User: Which surface of the target does this minibinder cover? The target is a muconolactone isomerase domain-containing protein from Bacteroidota, possibly a single domain of it.

Target: MNRIAVLITMHFDNSKGNFEELRQKEMAHIMNWKENELLDGFFIKSDKDGAMIIFKNIPLQDVVKKVEALPFYPYMQEVRYLNFDKIF

Starting binder: SPPERREAEREVVGNDITVRFPPPPEEERADPREARRRYIRALGLLGYDVALAAGVPREEAERRLEDFLRRAQ

Co-folded model of the target and the binder:
Amino acid sequence: MNRIAVLITMHFDNSKGNFEELRQKEMAHIMNWKENELLDGFFIKSDKDGAMIIFKNIPLQDVVKKVEALPFYPYMQEVRYLNFDKIF
Amino acid sequence: SPPERREAEREVVGNDITVRFPPPPEEERADPREARRRYIRALGLLGYDVALAAGVPREEAERRLEDFLRRAQ
Repeated sequence: MNRIAVLITMHFDNSKGNFEELRQKEMAHIMNWKENELLDGFFIKSDKDGAMIIFKNIPLQDVVKKVEALPFYPYMQEVRYLNFDKIF
Repeated sequence: SPPERREAEREVVGNDITVRFPPPPEEERADPREARRRYIRALGLLGYDVALAAGVPREEAERRLEDFLRRAQ
């Protein structure tokens, strides 16, 4: 079973956003993906500098487009798209 | 408004993609401690909102948020 893990870190020195408004919109994207059975996990990094999103049932080019549409995308430092085969 | 997006560097190794953005110029940076505090709070609250919407009981979602924020600097 194919999975795409998106590992995200953020620039802490990008402080210009209204994060409260952006957070509400970010949640709407994430919940839409969950409702459409596209998510296999959503994690906040323990170092508090990013997140991991695991996608299922969706090709890589579409994952990239969805991540680029996130309200938090302008504040990201690094985004890694990693392809996995889920064993269990 | 969102910050001006600077050119990203893109690396492909096999099927894996890495996209990296340079930091903003020093003269445009906010106070790093204040920015970090605000950002950690935003991430914690995002996790809390998503947990509630996914059906996590409110008391557990609050516990996770409190623990997350307590471990922050």

Expert: A binder strand pairs with the target strand running from Q77 to N83, and the following loop passes target H11 to S15. The binder's first helix covers a largely nonpolar patch that includes target F12, F19, M27, I30 and F42, while its second reaches target I44 and K48. All structures and binding effects here are predictions, not experimental measurements.

User: What does the mutation R36→W do?

Expert: Binder R36, in the first helix, rests against target F12. Predicted binding is sharply reduced, and the binder cannot be placed reliably. A rigid indole may not fit where flexible arginine does. The starting design remains the incumbent, the best so far.

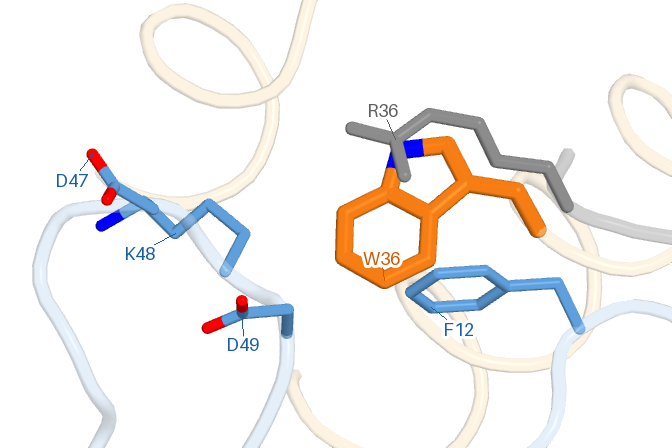
R36→W beside target F12, D47, K48 and D49, with the old side chain gray, the new one orange and target residues blue. Throughout, dashed lines are the polar contacts of just the one model drawn; the text follows the consensus of the predictions, so the two can differ.

User: And V19→I?

Expert: V19, on the binder strand, shares a backbone hydrogen bond with target V79. Predicted binding is essentially unchanged. Isoleucine keeps that bond, probably because both β-branched residues suit a strand. Valine stays.

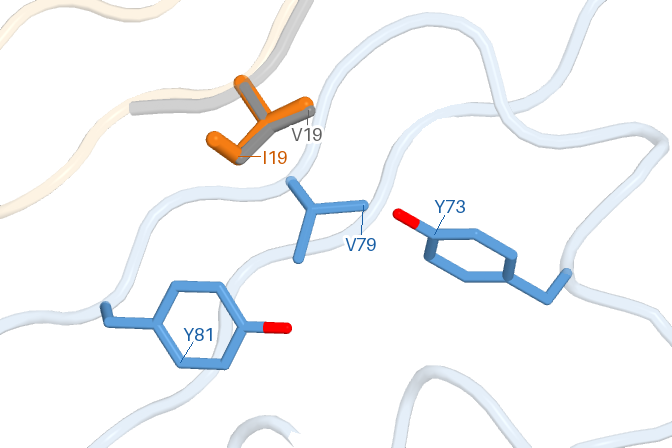
V19→I near target Y73, V79 and Y81.

User: What about R5→H/A35→S?

Expert: Binder loop residue R5 has no consistent partner, and A35, in the first helix, grazes target F12 and D13. The modelled interaction holds level, so neither mutation is kept. Histidine brushes target Y73, and serine hydrogen-bonds to the backbone of target F12 and N14, perhaps only repaying the cost of shedding water.

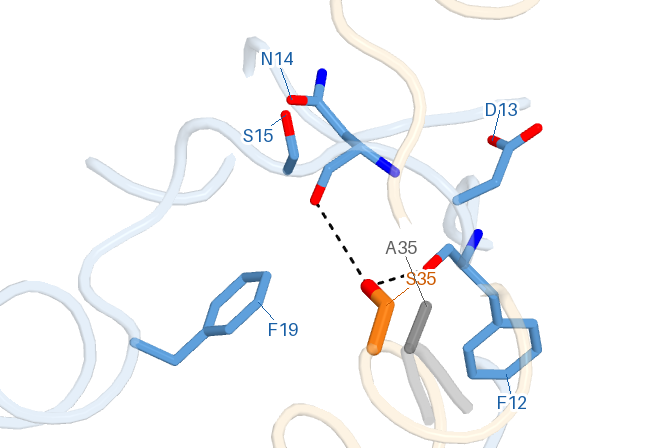
A35→S near target F12, D13 and N14.

User: And R5→H alone?

Expert: Replacing this unengaged arginine leaves predicted binding about the same. Histidine finds no lasting partner either, which likely explains the result. The incumbent stands.

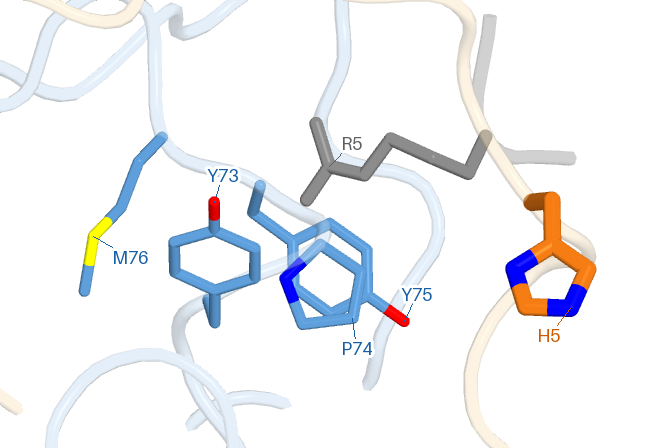
R5→H near target Y73 to M76.

User: How does Y39→M/L46→F fare?

Expert: In the binder's first helix, Y39 touches target M10, F12 and F19, while L46 nestles among target R23, E26, M27, I30 and F42. The variant is a comparable predicted binder and is set aside. Both replacements keep those partners, suggesting that other sizeable nonpolar side chains can serve here.

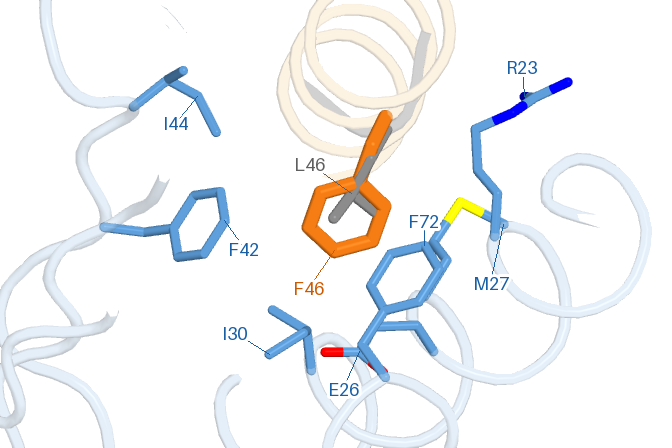
L46→F among target R23, E26, M27, I30 and F42.

User: What happens with L46→V?

Expert: This replaces the same leucine, which spans the target's helix and F42, and the modelled interaction gets weaker. Valine retains only target R23, probably being too short to fill the hollow. Leucine stays.

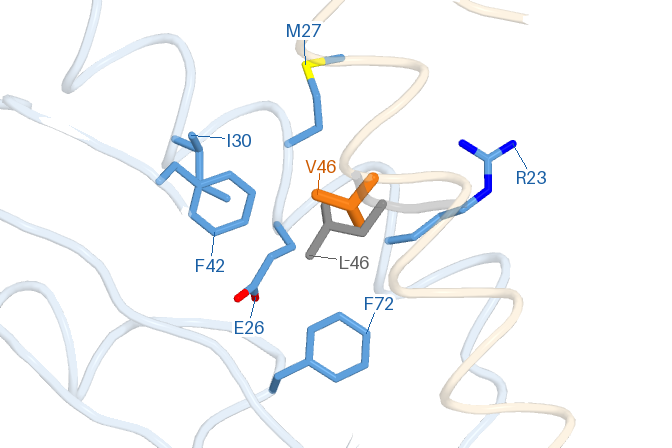
L46→V with target R23, M27, I30 and F42.

User: And P24→H/L45→Y?

Expert: Binder loop residue P24 lies against target D13 and N14, and helical L45 against target R23. The pair is predicted to improve binding and gives a new incumbent. Histidine adds contact with target H11 and Y75, plus hydrogen bonds to D13 and the P74 backbone. Tyrosine still meets target R23. Either mutation could be responsible, as this trial cannot separate them.

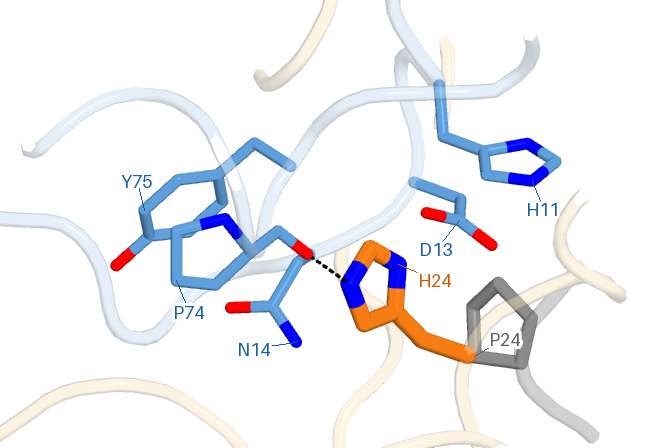
P24→H among target H11, D13, N14, P74 and Y75.

User: What does T18→L do?

Expert: Binder T18 sits on the strand beside target E78 and R80. Predicted binding is reduced, so threonine stays. Leucine touches the same pair, but a small, polar, strand-favoring residue may suit these charged neighbors better. Binder D16 also loses a hydrogen bond to target N83.

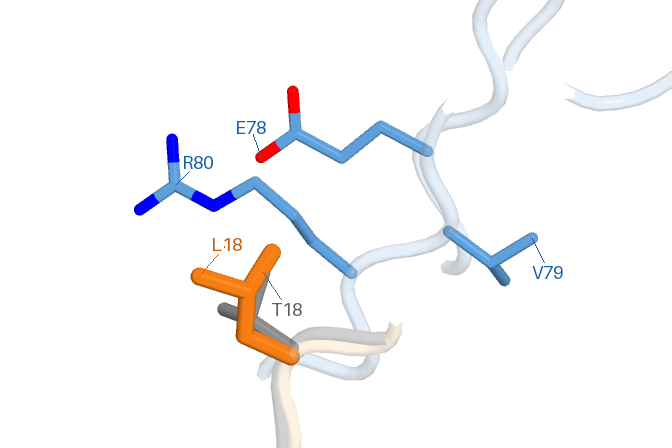
T18→L beside target E78, V79 and R80.

User: How about P3→F/L46→K?

Expert: P3, in the binder's opening loop, touches target P74 and Y75, and binder L46 occupies the hollow by target M27, I30 and F42. The modelled interface deteriorates severely, leaving no dependable arrangement, and both mutations are dropped. Burying lysine's charge is a plausible cause, though the phenylalanine may contribute.

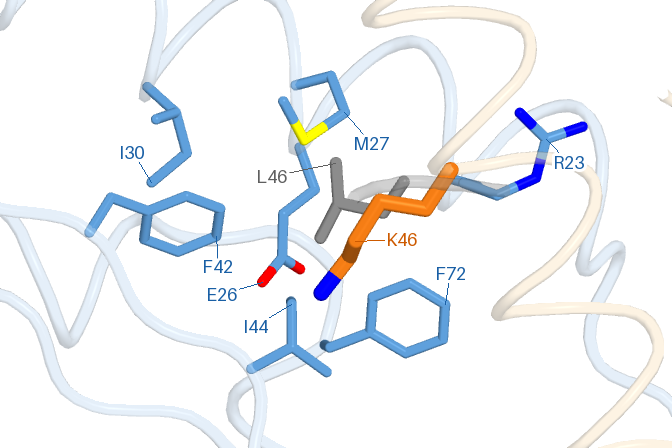
L46→K with target M27, I30, F42 and I44.

User: And F68→Y?

Expert: F68, in the binder's second helix, leans on target I44 and K48. The variant is a better predicted binder and becomes the incumbent. Tyrosine keeps both partners, so its contacts do not explain the gain, although a hydroxyl may suit the polar surroundings of a lysine.

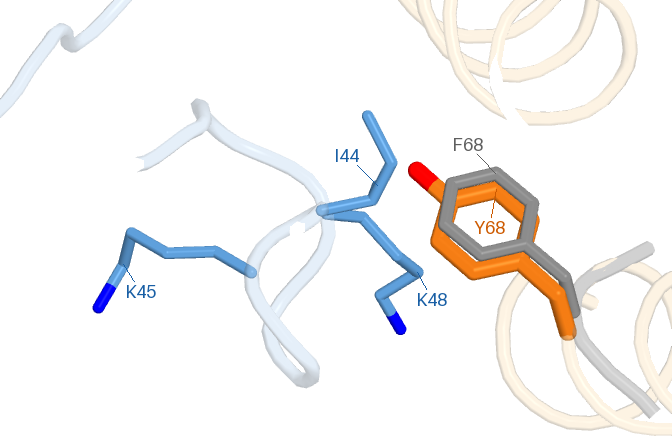
F68→Y beside target I44, K45 and K48.

User: What about the reversion H24→P?

Expert: Binder H24 now touches target H11, D13 and N14 and hydrogen-bonds to D13. Predicted binding hardly moves, and histidine is retained. Proline meets target D13 and N14 without those bonds, so they seem dispensable here. The earlier gain may therefore owe something to L45→Y.

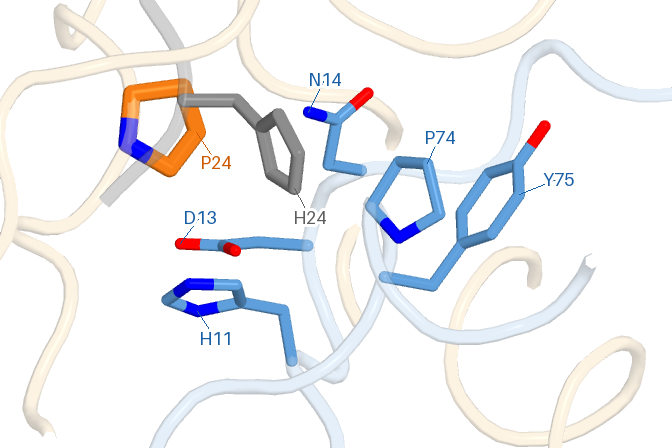
H24→P near target H11, D13 and N14.

User: What comes of R38→Q/A53→P?

Expert: In the binder's first helix, R38 hydrogen-bonds to the backbone of target S15 and G17 and touches F19, while A53 meets target M31. The pair is predicted to impair binding greatly and is discarded. No trustworthy complex emerges. Proline probably disrupts the helix, but losing arginine could matter too.

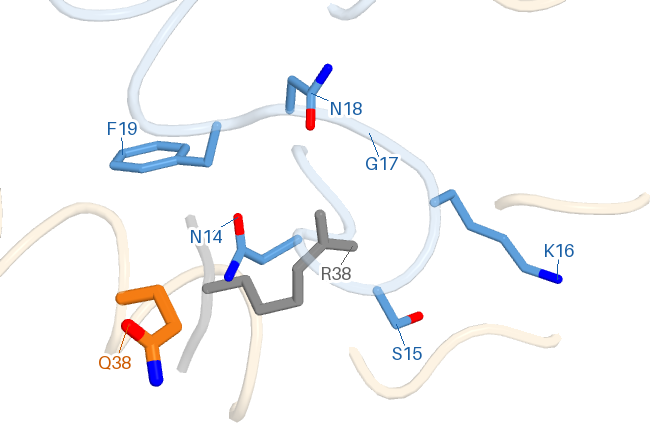
R38→Q beside target N14 to F19.

User: And R38→E/L46→M?

Expert: Binder R38 holds the target's S15 and G17 backbone, and binder L46 fills its hollow. This is a poorer predicted binder, so the incumbent stands. Glutamate contacts target F19 and E20 instead, while methionine keeps target E26, M27 and F42 but misses R23 and I30. Charge reversal, looser packing or both could be responsible.

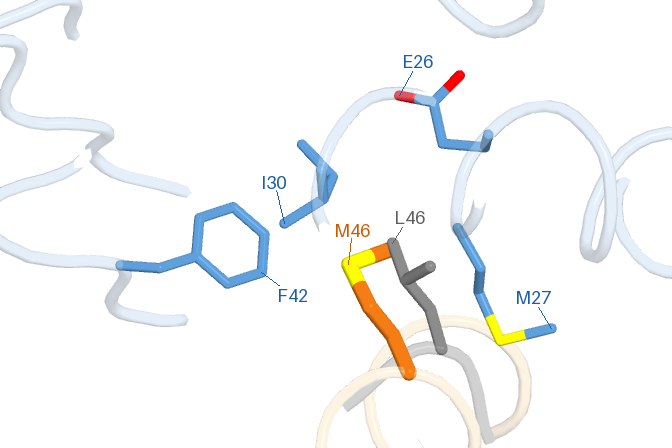
L46→M near target E26, M27, I30 and F42, with the old binder overlaid on the new pose.

User: What does Y39→T do?

Expert: Binder Y39 currently rests on target M10 and F12. The modelled interaction gets stronger, and threonine is carried forward. It keeps both partners and hydrogen-bonds to the F12 backbone. Binder A42, L43 and L46 gain contact with target F12, M10 and F72 respectively, although several contacts with target H11 disappear. The smaller side chain may let the helix settle closer.

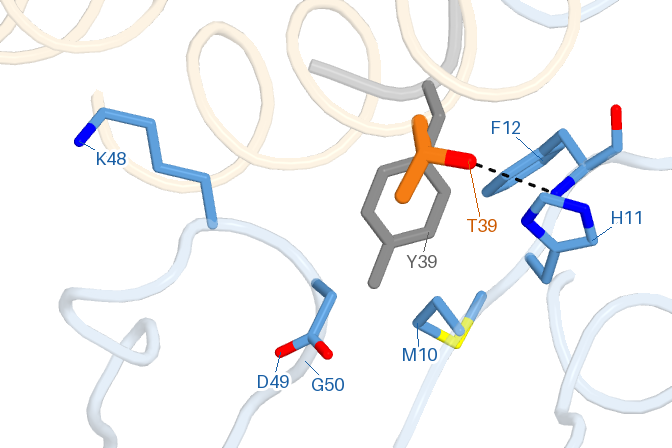
Y39→T near target M10, H11 and F12.

User: How does A30→L/L69→F fare?

Expert: Binder loop residue A30 shares a backbone hydrogen bond with target D13, and L69, in the second helix, has no regular partner. The modelled interface improves, and both mutations join the incumbent. Leucine keeps the bond and lies along target D13, N14 and S15, while phenylalanine only skims target K48. Added loop packing is a plausible reason, but neither mutation is tested alone.

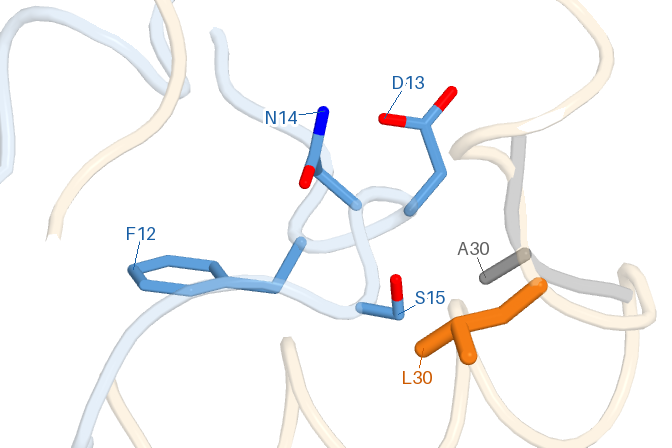
A30→L beside target F12 to S15.

User: And V50→I?

Expert: V50, in the binder's first helix, contacts target M27, I30 and F42. Predicted binding is effectively unchanged, so valine stays. Isoleucine meets the same residues, its extra carbon apparently adding little.

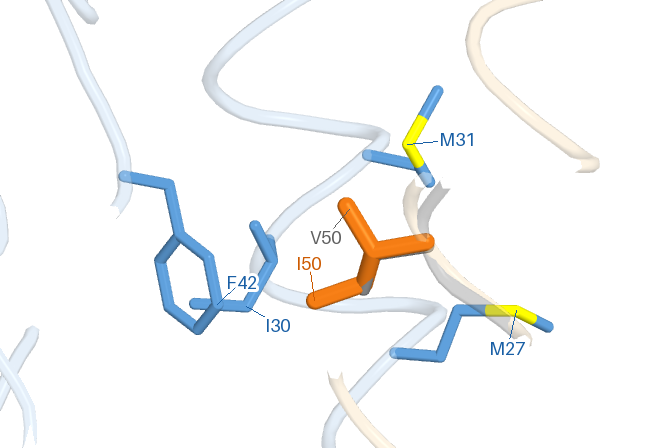
V50→I among target M27, I30, M31 and F42.

User: Where does that leave the design?

Expert: The best design carries P24→H/A30→L/Y39→T/L45→Y/F68→Y/L69→F. It is a far better predicted binder than the start, with a confidently modelled interface.

Final binder: SPPERREAEREVVGNDITVRFPPHPEEERLDPREARRRTIRALGYLGYDVALAAGVPREEAERRLEDYFRRAQ

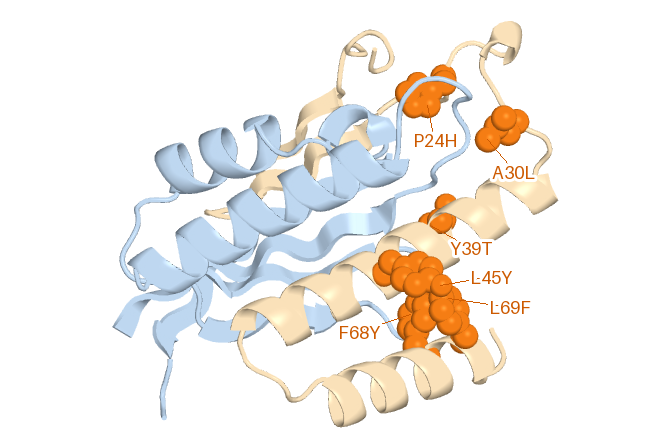
The final complex, with the target pale blue, the binder pale orange and the mutated side chains as orange spheres.

User: What does this target want from a binder?

Expert: The predictions favor a binder strand, residues 17 to 21, paired with target Q77 to Y81, with threonine over leucine at 18 and valine or isoleucine at 19. Against target M27, I30 and F42, they favor a substantial nonpolar residue at binder 46, leucine or possibly phenylalanine, supported by valine or isoleucine at 50. Threonine is preferred to tyrosine at binder 39, beside target F12, and tyrosine to phenylalanine at 68, beside target I44 and K48. Binder L30, Y45 and F69 belong to favorable pairs, with their individual effects unresolved.

The predictions argue against tryptophan at binder 36 and a residue as short as valine at 46. With less certainty, since these come in pairs, they also disfavor lysine at 46, proline at 53 and replacing binder R38.